Researcher: The site on this target, a nuclear transport factor 2 family protein from Bacteroidota, mixes charged and polar side chains with exposed hydrophobic ones. A binder has to cover the greasy patches without stranding polar groups away from water.

The target sequence is: MRNLILFICGFFGMLATQAQSQPTEQAIMEPVVRLFTGMNKGDSAMVHSAFANEITMATVTRDKAGNVVVRRENSLAGFLKAIATPRPEPLSEPIWNTKIEVDGNFAQVWTDYAFYVGKKFSHCGVDAFQLVNTGSGWKIIHLADTRRTTDCNVPTSVSDQFK

The starting nanobody sequence is: EVQLVESGGGVVQPGGSLRLSCAASGFTFSRYAMYWYRQAAGIERELIASITTSGATDYVDSVKGRFTISRDNSENTMYLQMNSLRAEDTGLYYCAALLKRISGGVILPGKLYWGQGTLVTVSS

Computed backbone of the complex, before any changes:
Amino acid sequence: MRNLILFICGFFGMLATQAQSQPTEQAIMEPVVRLFTGMNKGDSAMVHSAFANEITMATVTRDKAGNVVVRRENSLAGFLKAIATPRPEPLSEPIWNTKIEVDGNFAQVWTDYAFYVGKKFSHCGVDAFQLVNTGSGWKIIHLADTRRTTDCNVPTSVSDQFK
Amino acid sequence: EVQLVESGGGVVQPGGSLRLSCAASGFTFSRYAMYWYRQAAGIERELIASITTSGATDYVDSVKGRFTISRDNSENTMYLQMNSLRAEDTGLYYCAALLKRISGGVILPGKLYWGQGTLVTVSS
Repeated sequence: MRNLILFICGFFGMLATQAQSQPTEQAIMEPVVRLFTGMNKGDSAMVHSAFANEITMATVTRDKAGNVVVRRENSLAGFLKAIATPRPEPLSEPIWNTKIEVDGNFAQVWTDYAFYVGKKFSHCGVDAFQLVNTGSGWKIIHLADTRRTTDCNVPTSVSDQFK
Repeated sequence: EVQLVESGGGVVQPGGSLRLSCAASGFTFSRYAMYWYRQAAGIERELIASITTSGATDYVDSVKGRFTISRDNSENTMYLQMNSLRAEDTGLYYCAALLKRISGGVILPGKLYWGQGTLVTVSS
């Protein structure tokens, strides 16, 4: 009731509340889309522009024995070098089931992904982003991912793009 | 049809200034991140500046402090103010728009649309 009174300006409160949050979520996703586009194009400067100056990354996988393995990085250098290396086929990372949480100048993005080299499926998992807005726009400060080759549940609308 | 048309290039002496413009049509300009790239002879295009839909800017180190990207959503135009120009700034300057690709709840890598470029020559 109180929220409906606050948002009676041609729309009921739910619509007004959603409209207020939608531009923020679009802004948060800009660096995420920029990252995947830069990876797809081999554009390491575009990839770099999605990140803050100081960052961390983690990849969580399983080894052949089934043990959980965590690889940590505190620099983009290796990642950017890999993106800048010429390839015969583009890298593509479609995402779906994307969830966004925001608290002021801090945000988290949790999303399912699949990774393709050209048309060939490589792996899937979850990407987990933490982002900050320091007044010059949203930038990624942490990126964690999981990797697996089974139980991917890749939507047909995704896999059809890579046939 | 998406169109991007650059203008404002020319010949200038080292230390000089130029202002480039990119006129956009065929899409809702305010909803897209915009970019300036440059291409010197014999090398690949390189990103030099970007501006988000909210107006947040980013620059590569080689142009930081000398170049300023801006946008005017009411005129569907992006600008690049180039100051303290150097010989290594010589090249073709392209604007680009990042078009999001979203279908059925899936976000794909975006698509870049390009202008045809405007030539900047910095010579003594």

How do they meet?

Modeller: All structures and binding changes here are computed predictions, not laboratory measurements. Numbering runs sequentially along each chain, not by an antibody scheme.

In the binder's CDR3, I107 pairs backbones with target I95, while its neighbours lie against nearby helices and loops. Binder Y35, Y37 and T53 hydrogen-bond to target R34, D43 and E30, respectively.

Researcher: Is V to W at position 106 of the binder bad news for binding?

Modeller: Yes, predicted binding suffers badly. This CDR3 valine rests against V158 in a target helix, and with tryptophan the variant has no reliable placement on the target. The large indole may not fit where a compact side chain does. Valine stays.

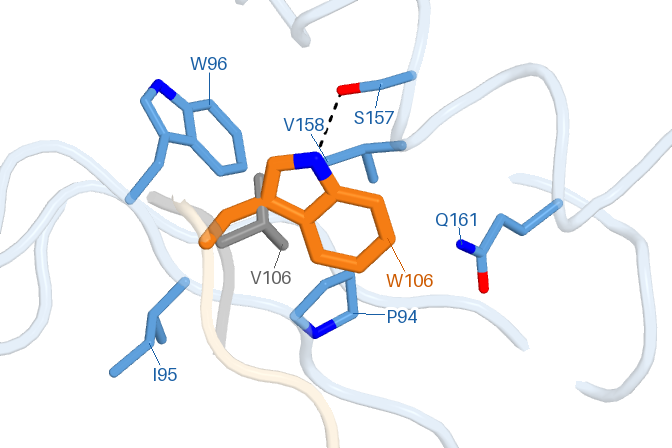
V to W at position 106 near target P94, I95, W96, V158 and Q161, with the old side chain gray, the new one orange and target residues blue. In every panel, a dashed line is a polar contact in that particular model; the discussion ignores those that don't recur across predictions.

Researcher: G to K at position 110: good idea or bad idea for binding?

Modeller: Bad idea; modelled binding drops sharply. The backbone of this CDR3 glycine hydrogen-bonds to target T37, whereas the lysine variant finds no convincing bound arrangement. A backbone so near the helix probably leaves little space for a long, charged side chain.

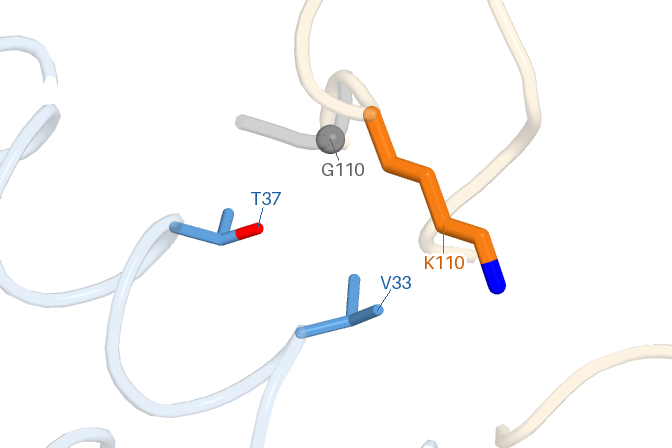
G to K at position 110, laid onto the parent's pose beside target V33 and T37.

Researcher: Can you tell me whether G to N at position 110 improves or worsens binding?

Modeller: It worsens predicted binding greatly. Glycine's bond to target T37 gives way to a complex too uncertain to read. Asparagine is neutral and tolerates some backbone shapes typical of glycine, so lysine's charge is unlikely to be the whole problem.

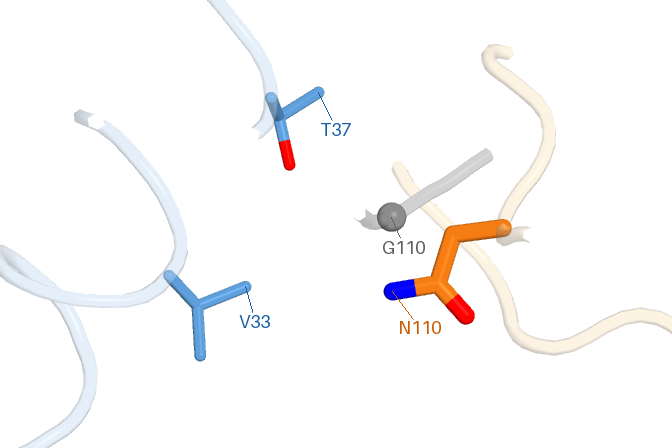
G to N at position 110, superimposed on the parent's pose with target V33 and T37.

Researcher: Would ordering D to G at position 58 give me a better binder than I have now?

Modeller: No, the prediction is for a roughly equivalent binder. In CDR2, D58 forms a salt bridge with target K139 and touches target S49. Glycine makes no lasting contact, and binder A56 also leaves target S136. The bridge seems to contribute little, perhaps because water competes for both charges. The parent sequence, meaning the best design so far, keeps aspartate.

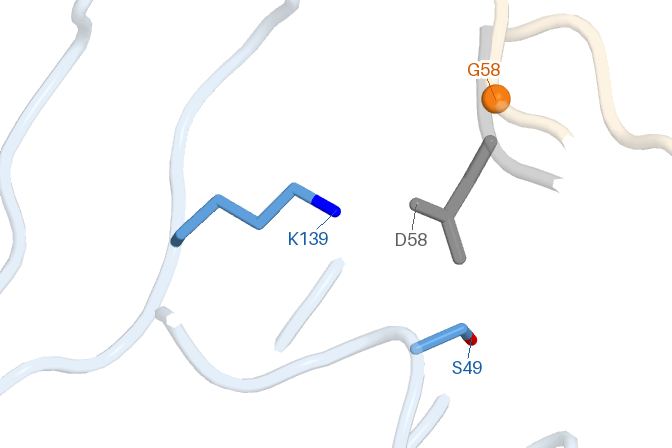
D to G at position 58, with target S49 and K139.

Researcher: True or false: G to H at position 110 would boost affinity.

Modeller: False; expected affinity falls a long way. Where glycine holds its backbone against target T37, histidine leaves the binder without a trustworthy orientation. Its ring plausibly crowds that close approach.

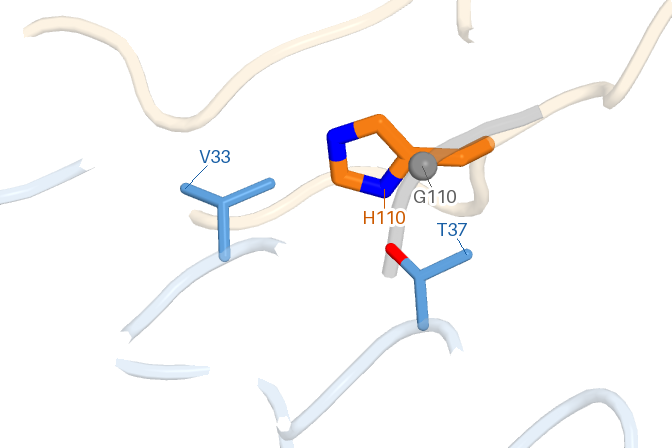
G to H at position 110, with target V33 and T37.

Researcher: Is G to A at position 110 bad news for binding?

Modeller: Yes, computed binding suffers heavily. Alanine keeps the backbone hydrogen bond to target T37, and binder V106 gains contact with target P155, but binder Y35 loses its hydrogen bond to target R34. Even a methyl group may alter the loop or shift how the binder sits. Glycine stays.

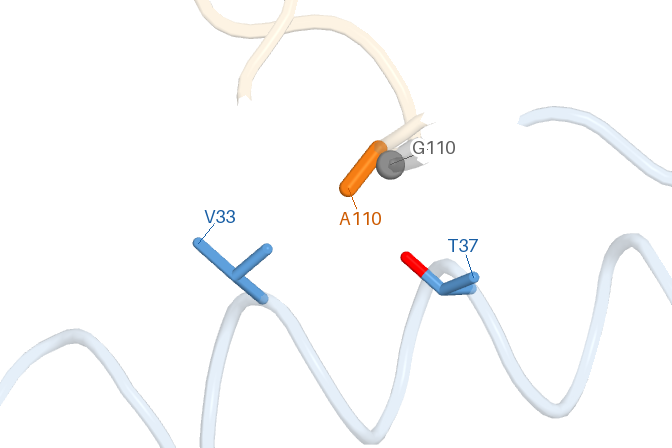
G to A at position 110, with target V33 and T37.

Researcher: L to Y at position 108: good idea or bad idea?

Modeller: Good idea; predicted affinity rises. The CDR3 leucine touches target Q161, while tyrosine lies against both Q161 and P94. Binder L112 also picks up contact with target T37. Aromatic rings often stack well on proline, which may explain the gain. Y108 joins the parent sequence.

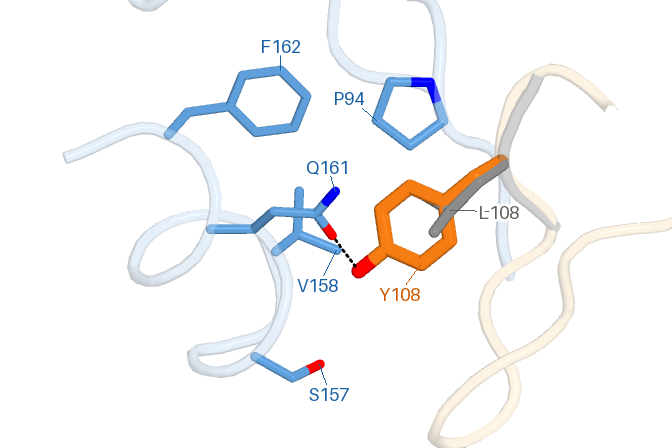
L to Y at position 108, with target P94, S157, V158, Q161 and F162.

Researcher: Does L to D at position 98 improve or worsen binding?

Modeller: It worsens modelled binding by a wide margin. This CDR3 leucine nestles against target V33, R34 and T37. Aspartate hydrogen-bonds to T37 and touches T37 and M46, but lets go of V33 and R34, while binder K100 now meets V33. The new bond probably cannot repay the cost of stripping water from a carboxylate and losing hydrophobic cover. Leucine stays.

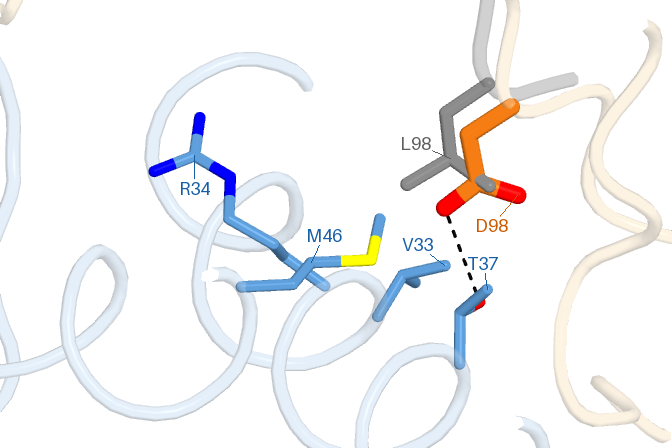
L to D at position 98, with target V33, R34, T37 and M46.

Researcher: Would ordering P to V at position 109 give me a better binder?

Modeller: No, a much worse one is predicted. Proline, in CDR3, sits against target N40 and S92. Valine keeps those and adds T37, while binder K100 reaches target V33 and binder Y108 hydrogen-bonds to the backbone of target S157. These added contacts don't explain the loss. Proline's ring may hold the loop in a useful shape, and the parent sequence retains it.

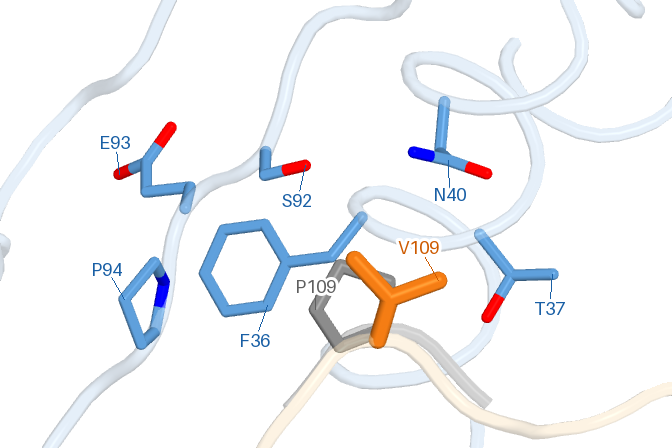
P to V at position 109, with target F36, T37, N40, S92, E93 and P94.

Researcher: True or false: L to V at position 112 would boost affinity.

Modeller: True, computed affinity goes up. Leucine at this CDR3 position contacts target T37 and M46. Valine instead leans on target K41, and binder L98 gains contact with M46. The shorter side chain may let its neighbours settle while offering a nonpolar surface to lysine's hydrocarbon stem. V112 is carried forward with Y108.

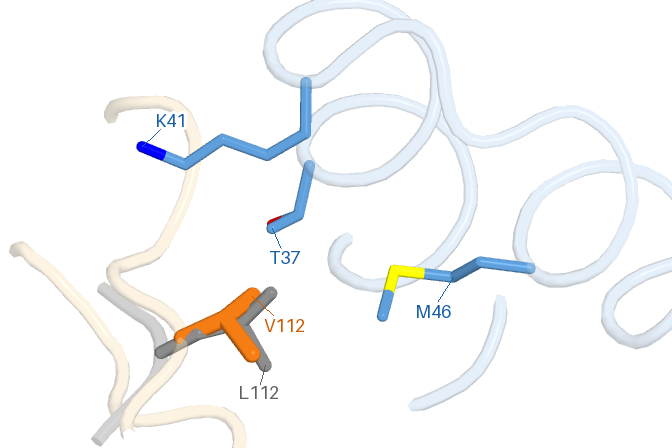
L to V at position 112, with target T37, K41 and M46.

Researcher: Is D to K at position 58 bad news for binding?

Modeller: Yes, binding is expected to suffer severely. In the current parent sequence, aspartate touches target S136 and pairs with target K139; with lysine, no dependable complex emerges. Since glycine is tolerated here, losing the salt bridge is an unlikely sole cause. Repulsion from K139, or the added length, is more plausible. Aspartate stays.

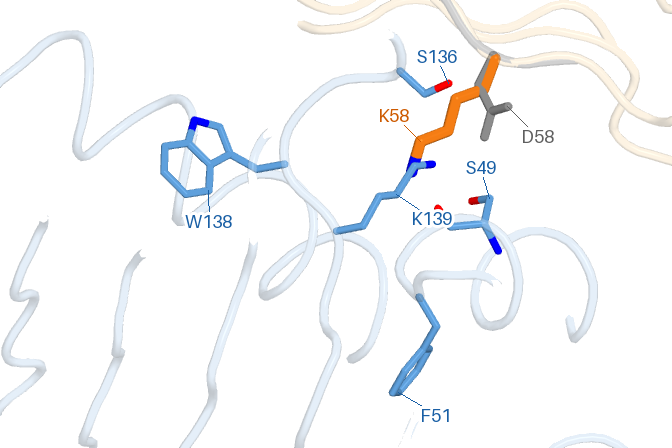
D to K at position 58, laid onto the parent's pose near target S49, F51, S136, W138 and K139.

Researcher: V to N at position 112: good idea or bad idea?

Modeller: Bad idea; predicted binding drops steeply. Valine rests on target K41, but the asparagine variant cannot be placed with any certainty. Both leucine and valine support a defined interface, which suggests that this spot suits a hydrocarbon better than a polar amide. Valine stays.

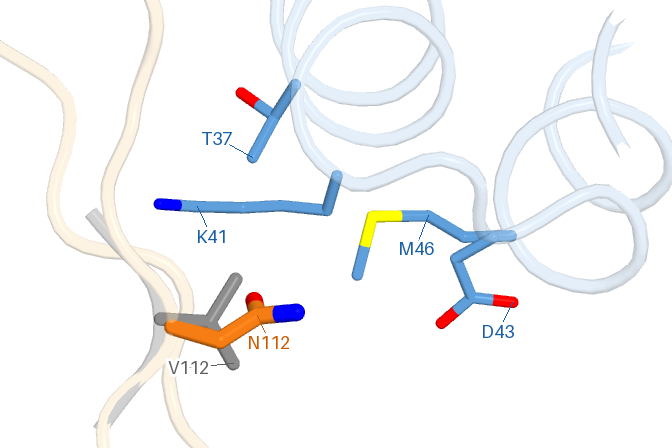
V to N at position 112, superimposed on the parent's pose with target T37, K41, D43 and M46.

Researcher: Can you tell me whether Y to A at position 32 improves or worsens binding?

Modeller: It improves modelled binding. Neither residue at this CDR1 position consistently touches the target, so the effect looks indirect. Binder Y35 regains contact with target M46, and binder T53 recovers backbone and side-chain hydrogen bonds to target E30. Meanwhile, target S136 loses its contact with binder A56 and its hydrogen bond to the backbone of binder T57. Removing the ring may let the loops reseat, though the contacts don't settle the cause. A32 joins the parent sequence.

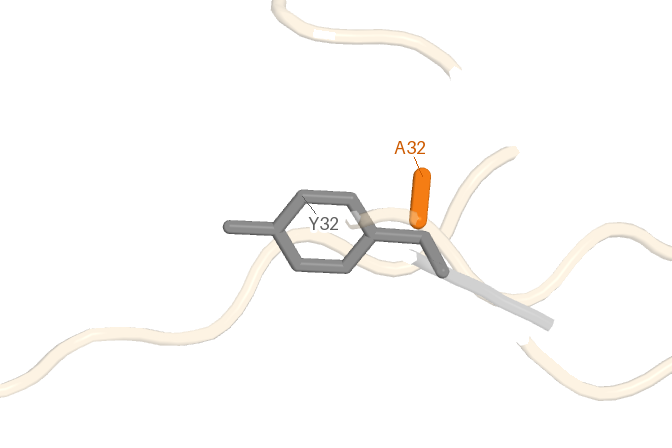
Y to A at position 32, with no target residue close enough to be drawn.

Researcher: Would ordering G to E at position 110 give me a better binder than I have now?

Modeller: No, the prediction is for a far worse binder. Glycine still bonds through its backbone to target T37, and the glutamate variant has no credible docking. As positive, neutral and negative replacements all fare poorly, limited space or backbone geometry is a likelier cause than charge.

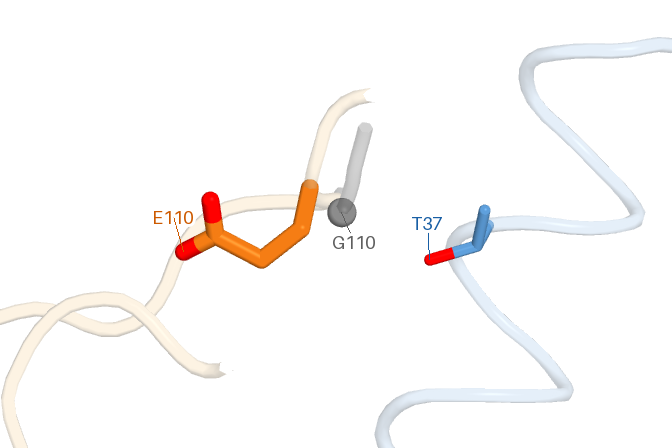
G to E at position 110, with target T37.

Researcher: True or false: Y to W at position 108 would boost affinity.

Modeller: False; predicted affinity stays about level. Tryptophan keeps tyrosine's contacts with target P94 and Q161 and extends to V158 and F162, but binder P109 slips off target S92. The wider coverage may be offset by a poorer fit next door. Tyrosine stays.

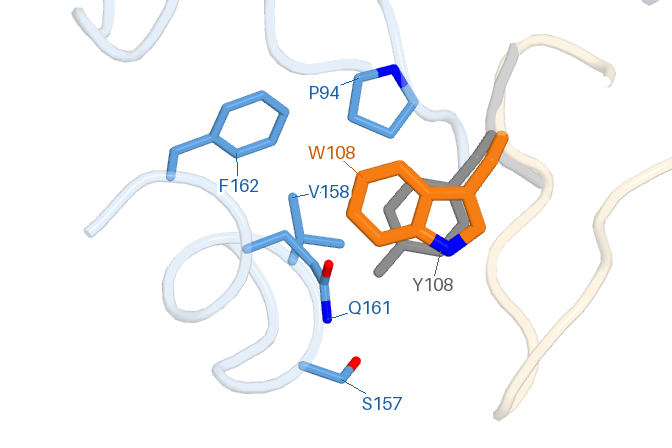
Y to W at position 108, with target P94, S157, V158, Q161 and F162.

Researcher: Which design comes out best overall?

Modeller: The one combining Y to A at position 32, L to Y at position 108 and L to V at position 112. It is predicted to bind far better than the starting nanobody, with a confidently modelled interface.

Its sequence is: EVQLVESGGGVVQPGGSLRLSCAASGFTFSRAAMYWYRQAAGIERELIASITTSGATDYVDSVKGRFTISRDNSENTMYLQMNSLRAEDTGLYYCAALLKRISGGVIYPGKVYWGQGTLVTVSS

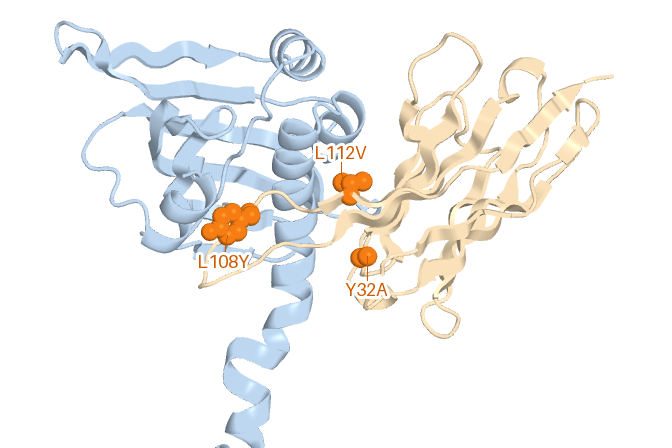
The whole final complex, with the target pale blue, the binder pale orange and side chains that differ from the start as orange spheres.

Researcher: What does this target want from a binder?

Modeller: The predictions favor a closely fitted CDR3. That means hydrophobic leucine at 98 against target R34, T37 and M46, compact valine at 106 against target V158, and an aromatic ring at 108 across target P94 and Q161. They also favor proline at 109, glycine at 110 beside target T37, and a small nonpolar residue at 112 against target K41. In CDR1, alanine is preferred to tyrosine at 32.

The modelled interface also keeps binder I107 paired with target I95, and hydrogen bonds from binder Y35, Y37 and T53, although no mutation tests those residues. The salt bridge from position 58 appears dispensable.

The predictions argue against adding a side chain at 110, tryptophan's bulk at 106, a carboxylate at 98, an amide at 112, and lysine at 58 facing target K139. They also warn against trading away the proline at 109, even for a side chain that touches more of the target.